A helical glutamate is the focus of this site on a Pseudomonadota transposase: the starting nanobody's CDR3 loop both rests against it and offers it backbone hydrogen bonds. All structures and binding effects described here come from computation, and none has been measured.

Target sequence: MPTLEYVRSEIERMRAQIGRQRKEILQLQRAGIGTASAEALLARMQAKVDHLVVQRDEMKKADPPGTRKRVLGGRKW

Starting nanobody: EVQLVESGGGLVKPGGSLRLSCAASGRTVSNFILAWFRQAPGKEREFVSAIDWGGITSYADSVKGRFTISRDNAKNSLYLQMNSLRAEDTAVYYCAAVELLSGYPTGNAKFYWGQGTLVTVSS

The predicted pose of the binder on its target:
Amino acid sequence: MPTLEYVRSEIERMRAQIGRQRKEILQLQRAGIGTASAEALLARMQAKVDHLVVQRDEMKKADPPGTRKRVLGGRKW
Amino acid sequence: EVQLVESGGGLVKPGGSLRLSCAASGRTVSNFILAWFRQAPGKEREFVSAIDWGGITSYADSVKGRFTISRDNAKNSLYLQMNSLRAEDTAVYYCAAVELLSGYPTGNAKFYWGQGTLVTVSS
């Protein structure tokens, strides 16, 4: 079972990869190369991130000890 | 490092056919986008056709229906079948391979180019 920390790190990693994919799509467009497959892959990456965000939020609700995270001094990163 | 070498260019009459080949070496290019570009005298280089890792093709409007791009990953090679050739197809044809790098922090596409092969369409 994945941890909340793992899910958070995957969201960050995939968002960075999505950003790089957008830059690559622009390079293909400037060269005149069709981008349909790269755009389809980008859409699948975005859908995966959306799913991970829902999972993250569900895990935050389902973890009562974690809901005690204090605003002052009690929360690590 | 990827090296690309084009072949199959030559002189052909209008309405004729020609098949270009591009052999890649140094690395396997099966997960690259492969493409043909061309440059006529006094003009800028222009896109002709591309085929990606999944076999999805694209074509410039000027060549649709007349040119067919294909790849053979086992031979690490790219091809362009050119039919119904016209004088305006006269150009140096370049093979290109495009490596997408979004899986790495430097994430910019990298282009590799061949030296070109001349196609002349003339009576």
């Amino acid at each position: 079972m994945p941890t909340l920390e793992y899910v958070r790190s995957e969201i960050e990693r995939m968002r960075a990869q999505i950003g790089r994919q957008r830059k690559e799509i622009l390079q293909l467009q400037r060269a005149g190369i069709g981008t349909a497959s790269a755009e389809a892959l980008l859409a699948r990456m975005q859908a995966k991130v959306d799913h991970l965000v829902v999972q993250r939020d569900e895990m935050k609700k389902a973890d009562p000890p974690g809901t005690r995270k204090r605003v002052l001094g009690g929360r690590k990163w | 490092e990827v090296q690309l070498v084009e072949s199959g260019g030559g002189l052909v009459k209008p309405g004729g056919s020609l098949r270009l080949s591009c052999a890649a070496s140094g690395r396997t290019v099966s997960n690259f986008i492969l493409a043909w570009f061309r440059q006529a005298p006094g003009k800028e280089r222009e896109f002709v056709s591309a085929i990606d890792w999944g076999g999805i093709t694209s074509y410039a409007d000027s060549v649709k229906g007349r040119f067919t791009i294909s790849r053979d990953n086992a031979k690490n090679s790219l091809y362009l079948q050119m039919n119904s050739l016209r004088a305006e197809d006269t150009a140096v044809y370049y093979c290109a391979a495009v490596e997408l790098l979004s899986g790495y922090p430097t994430g910019n596409a990298k282009f590799y180019w061949g030296q070109g092969t001349l196609v002349t369409v003339s009576s």

Numbering runs sequentially along each chain, without an antibody scheme. The glutamate is target E24, and CDR3 also hydrogen-bonds to its neighbours R20, Q21 and Q27. Further along, target L28, A31, G32 and I33 form a nonpolar patch, covered by binder I33, F37, F47, L100 and F111. CDR2 hydrogen-bonds to target G34 and S37. Every swap is in the binder, and each variant is compared with the parent sequence, the best design up to that point.

## Variant 1: L101R

The CDR3 swap L101R makes the modelled interaction stronger and enters the parent sequence. Leucine and arginine both hydrogen-bond to target E24 through their backbone, so no new contact explains the gain. A positive charge near the glutamate may help electrostatically.

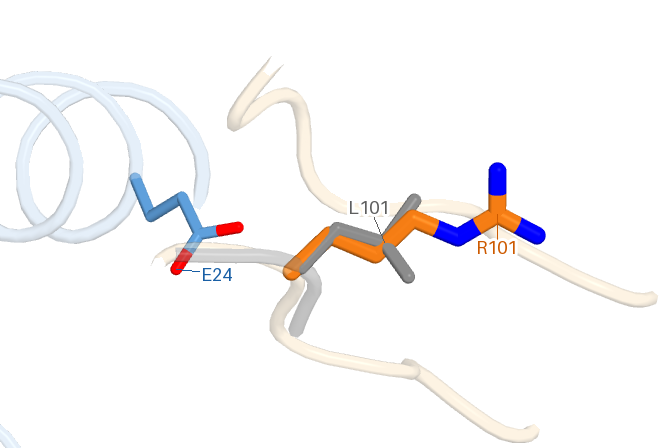
L101R beside target E24, with the old side chain in gray, the new one in orange and the target in blue. In every panel, a dashed line is a polar contact in that particular model; a bond that most other predictions lack is treated as absent in the text.

## Variant 2: A109F

A109F, also in CDR3, comes out far behind in the prediction. The alanine's backbone hydrogen-bonds to target Q27, whereas the phenylalanine variant cannot be placed reliably on the target. The loop probably runs too close to the helix here to admit an aromatic ring.

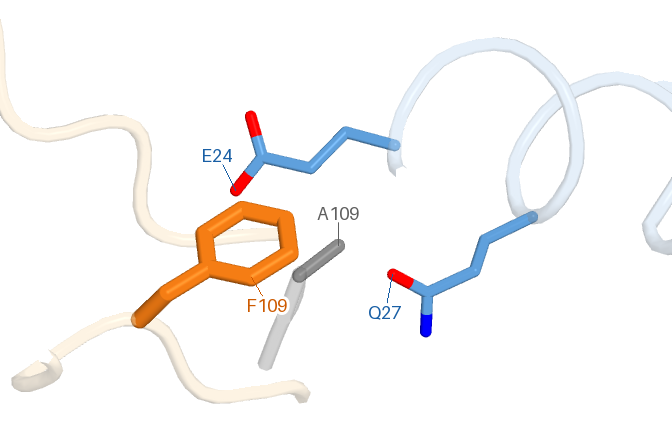
A109F laid onto the parent's pose, with target E24 and Q27.

## Variant 3: R101N

Swapping R101 for asparagine is expected to reduce affinity. The backbone bond to target E24 survives, and binder A109 even gains contact with target Q27. The contacts therefore do not explain the decline, though it fits the idea that arginine's charge or reach is useful.

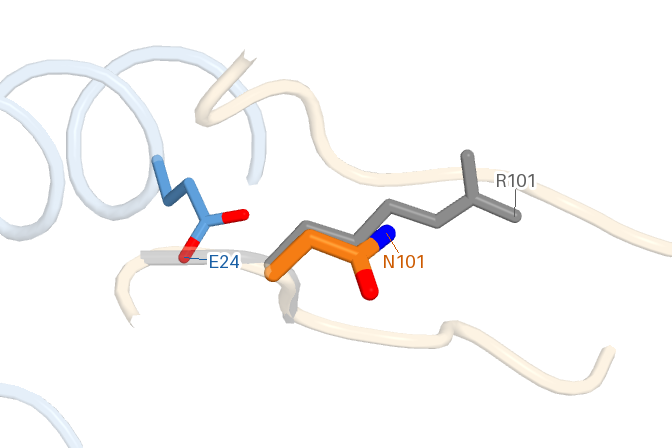
R101N next to target E24.

## Variant 4: S102Y and A109K

With S102Y and A109K together in CDR3, the modelled interaction gets much weaker. In the parent, S102 nestles against target R20 and Q21, hydrogen-bonds to Q21, and uses its backbone to bond to R20 and E24, while A109 bonds to target Q27. The variant yields no trustworthy complex. Either larger side chain could push the loop off the helix.

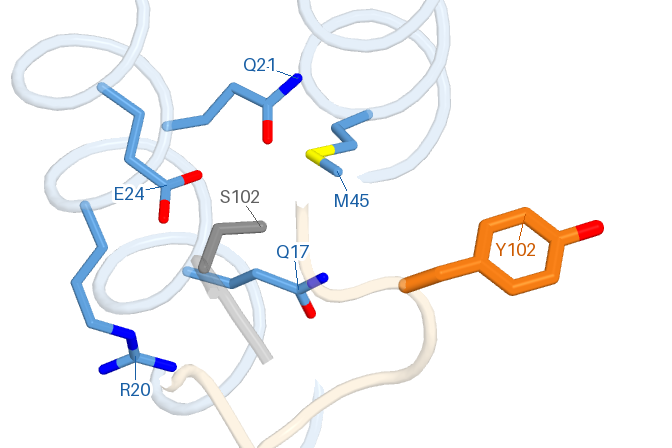
S102Y superimposed on the parent's pose, among target Q17, R20, Q21, E24 and M45.

## Variant 5: G103P and A109P

The CDR3 pair G103P and A109P is expected to reduce affinity sharply. G103 only grazes target Q17 and R20, and A109 holds target Q27 through its backbone; with the prolines, the binding geometry becomes uncertain. Proline restricts the backbone and lacks an amide hydrogen, so either swap might disrupt a loop that binds largely through its main chain.

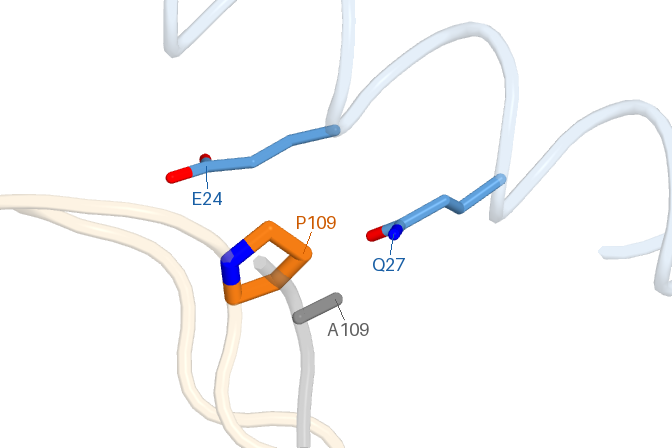
A109P with target E24 and Q27.

## Variant 6: R101H

R101H falls behind the parent in the prediction. Histidine keeps the backbone bond to target E24, while binder W53 shifts from target A38 to L41. Like leucine and asparagine, histidine is shorter than arginine and lacks its dependable positive charge, which may be why arginine is preferred.

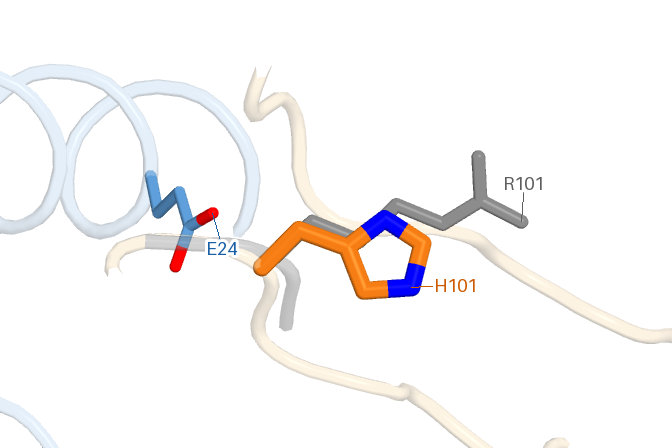
R101H alongside target E24.

## Variant 7: I33D and G103I

Combining I33D in CDR1 with G103I in CDR3 greatly weakens the modelled interaction. Binder I33 rests on target L28 in the parent, and G103 skims target Q17 and R20. No convincing arrangement emerges for the variant. Burying a carboxylate against leucine is a plausible cost, but a branched residue at 103 could also strain the loop.

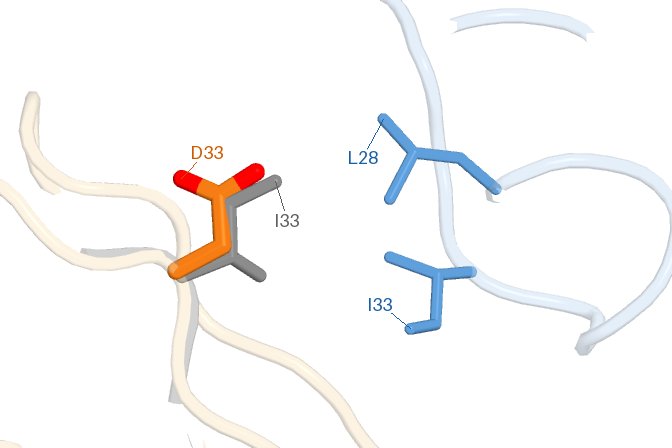
Binder I33D laid onto the parent's pose, near target L28 and I33.

## Variant 8: S102Y and G107L

The prediction puts S102Y with G107L, both in CDR3, far behind. The parent's S102 is closely engaged with target R20, Q21 and E24, and G107 lightly brushes target R20, E24 and Q27. The variant has no dependable placement. Crowding is a likely cause, although tyrosine again arrives with a partner and cannot be blamed alone.

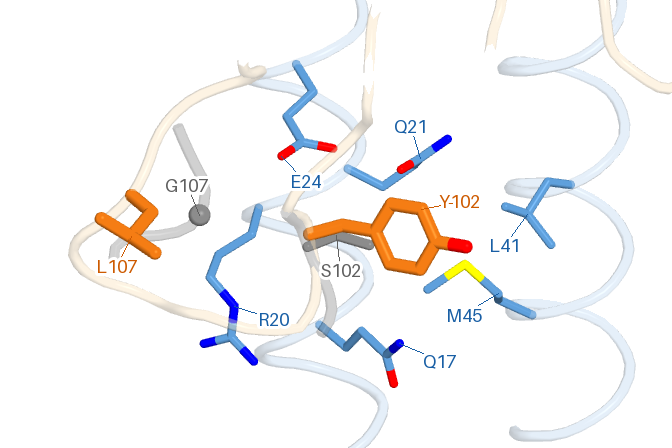
S102Y and G107L with target Q17, R20, Q21, E24, L41 and M45.

## Variant 9: S58N

S58N in CDR2 is expected to enhance affinity, and it is carried forward. Serine hydrogen-bonds to the backbone of target G34; asparagine reaches the backbone of G32 as well. Binder I33 and A50 now lie against target I33, while binder D52 loses some packing on target S37 but keeps its hydrogen bond. An amide can both donate and accept hydrogen bonds, which probably suits the exposed main chain of this glycine-containing loop.

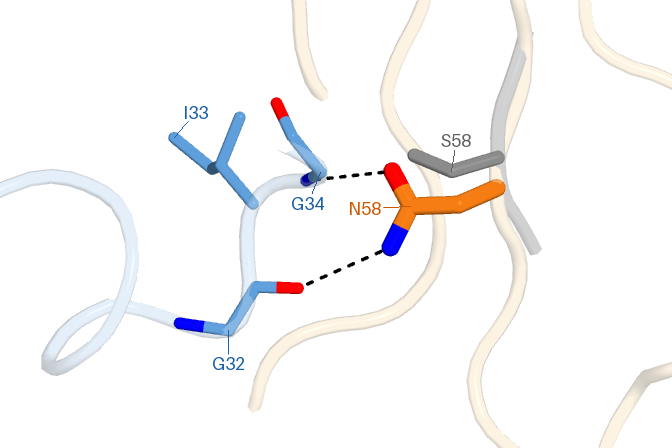
S58N beside target G32, I33 and G34.

## Variant 10: D52R

The modelled interaction becomes far weaker with D52R in CDR2. Aspartate hydrogen-bonds to target S37, and with arginine the complex is no longer predicted with confidence. A short acceptor suits a serine partner, whereas a long, positive side chain probably cannot occupy the same space.

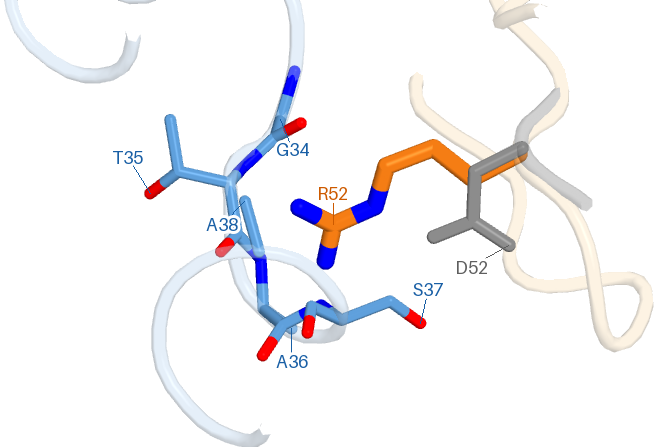
D52R overlaid on the parent's pose, with target G34 through A38.

## Variant 11: G54E and G103Y

G54E in CDR2 and G103Y in CDR3 together come out ahead in the prediction, and both join the parent sequence. Position 54 goes from having no lasting contact to grazing target S37. Y103 keeps glycine's faint contact with target Q17 and R20 and extends it to R13. Such light contacts do not explain the gain or show which swap supplies it, but position 103 evidently has room for a ring.

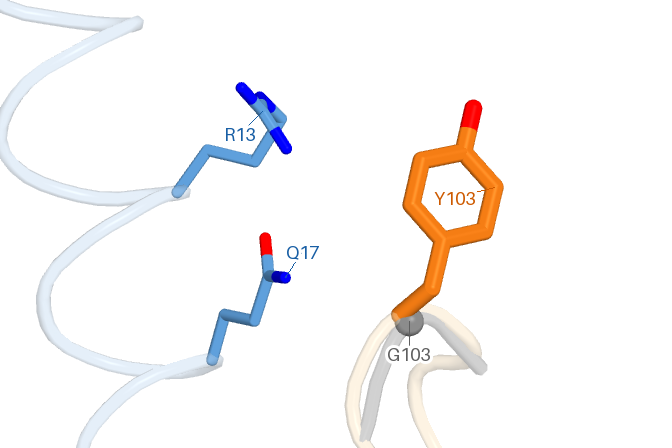
G103Y near target R13 and Q17.

## Variant 12: Y104R and A109G

Pairing Y104R with A109G in CDR3 is expected to reduce affinity. Position 104 loses its backbone bond to target R20. A109, which in this parent rests on target E24 and bonds to E24 and Q27, gives way to a glycine that hardly meets them. Binder S102 also loses its packing on target R20 and Q21 and its bond to Q21, although binder F37 gains contact with target A31. The loop appears to loosen, and either swap could be responsible.

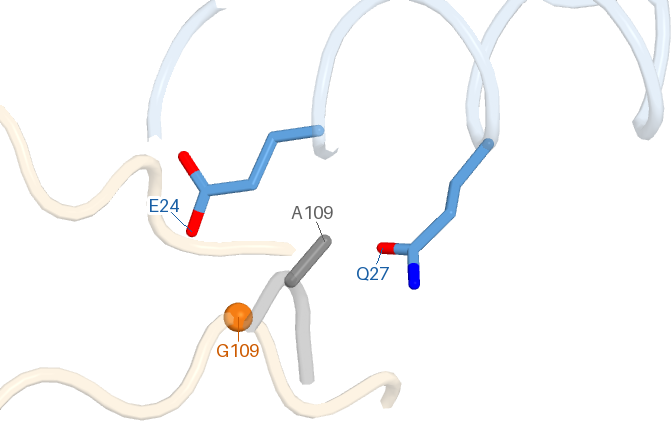
A109G facing target E24 and Q27.

## Variant 13: A50Y

A50Y in CDR2 lands far behind in the prediction. Tyrosine keeps alanine's contact with target I33 and adds G34, and binder A109 gains contact with target Q27. However, binder N58 loses its hydrogen bonds to the backbone of target G32 and G34. The ring seems to displace interactions worth more than the packing it adds.

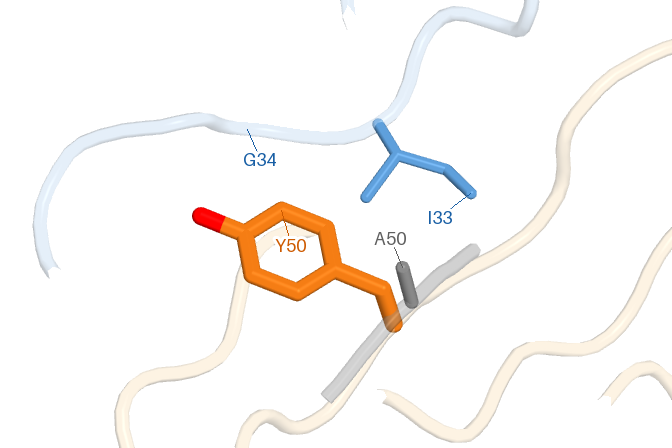
A50Y against target I33 and G34.

## Variant 14: D52L

A large drop in affinity is expected from D52L. Leucine's side chain cannot reproduce aspartate's hydrogen bond to target S37, and the variant finds no credible binding position. Since leucine is much nearer to aspartate in size than arginine is, the two results suggest that this position needs the carboxylate's chemistry as well as a compact shape.

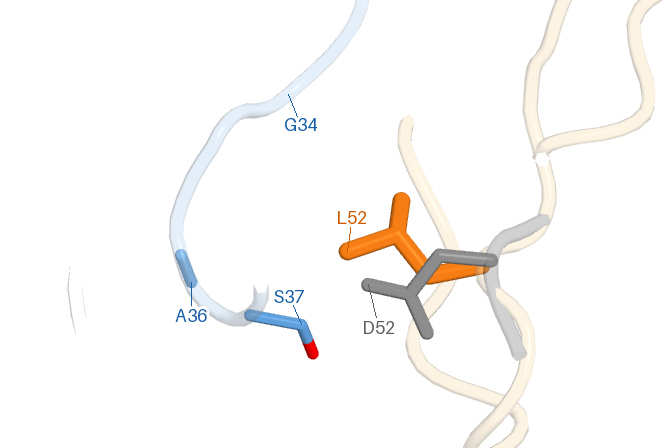
D52L placed on the parent's pose, with target G34, A36 and S37.

## Variant 15: Y104F

Y104F leaves the modelled interaction essentially unchanged, and the parent keeps its tyrosine. Both residues bond to target R20 through the backbone, so the tyrosine hydroxyl appears to contribute little.

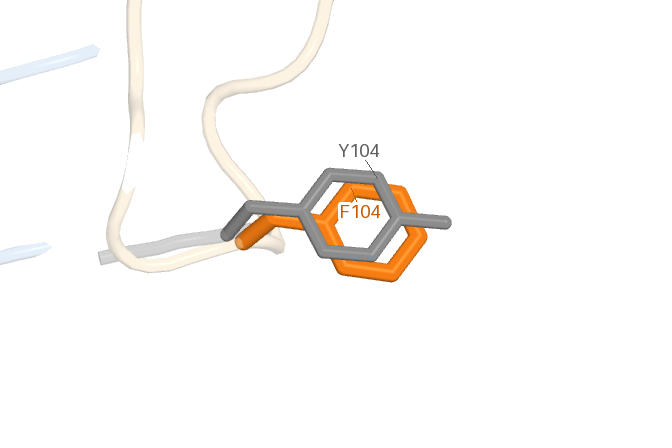
Y104F, with no target residue near enough to be drawn.

## Variant 16: S102Q and G107K

With S102Q and G107K, the modelled interaction gets weaker. Glutamine preserves the backbone bonds to target R20 and E24 and the packing on R20 and Q21, but loses serine's hydrogen bond to Q21. K107 gives up glycine's slight contact with target R20, while binder Y103 settles against target Q17. The missing bond may account for the decline, though the lysine's effect cannot be separated from it.

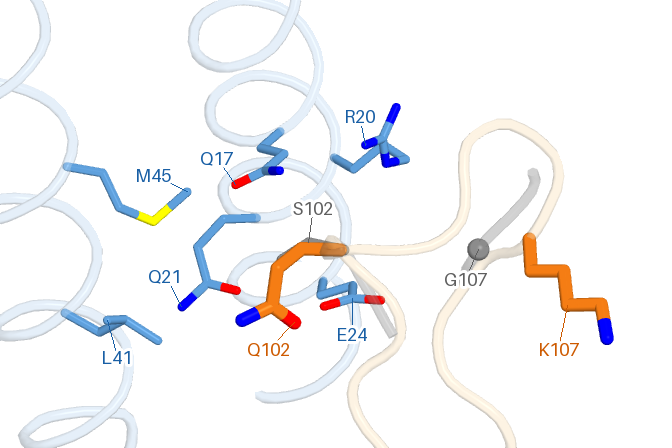
S102Q and G107K among target Q17, R20, Q21, E24, L41 and M45.

## What this target wants

The best design carries G54E, S58N, L101R and G103Y. It comes out far ahead of the starting nanobody in the prediction, with a confidently modelled interface.

Final sequence: EVQLVESGGGLVKPGGSLRLSCAASGRTVSNFILAWFRQAPGKEREFVSAIDWEGITNYADSVKGRFTISRDNAKNSLYLQMNSLRAEDTAVYYCAAVELRSYYPTGNAKFYWGQGTLVTVSS

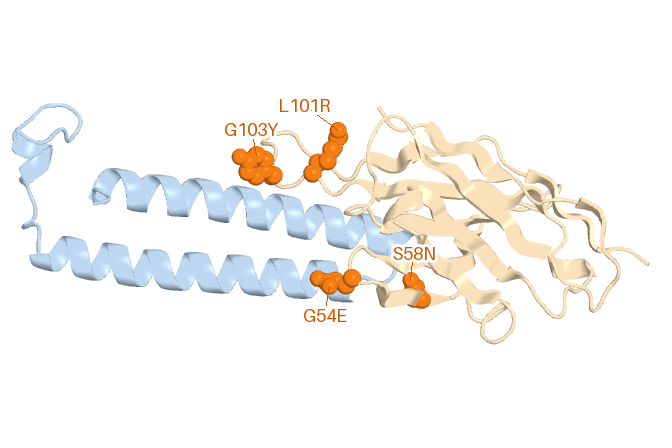
The whole final complex, with the target in pale blue, the binder in pale orange and side chains that differ from the start as orange spheres.

Along target R20, Q21, E24 and Q27, the predictions favor a CDR3 that lies close enough to hydrogen-bond through the backbone of binder positions 101, 102, 104 and 109. Arginine is the preferred residue tried at 101, and tyrosine or phenylalanine serves at 104. Serine at 102, glycine at 107 and alanine at 109 are best kept, although only 109 is tested alone. Binder E54 and Y103, at the rim, are favored as a pair.

Over target L28 to S37, the favored design keeps a nonpolar cover of binder I33, F37, F47, A50, L100 and F111. Beside it, binder N58 offers an amide to the target's loop backbone, D52 offers a carboxylate to target S37, and W53 rests on target S37 and A38.

The predictions argue against aromatic bulk at binder 50 or 109 and against replacing D52 with arginine or leucine. Paired swaps also cast doubt on new prolines in CDR3 and on a charge at binder 33. Throughout, added contact appears to be a poor trade when it costs existing hydrogen bonds.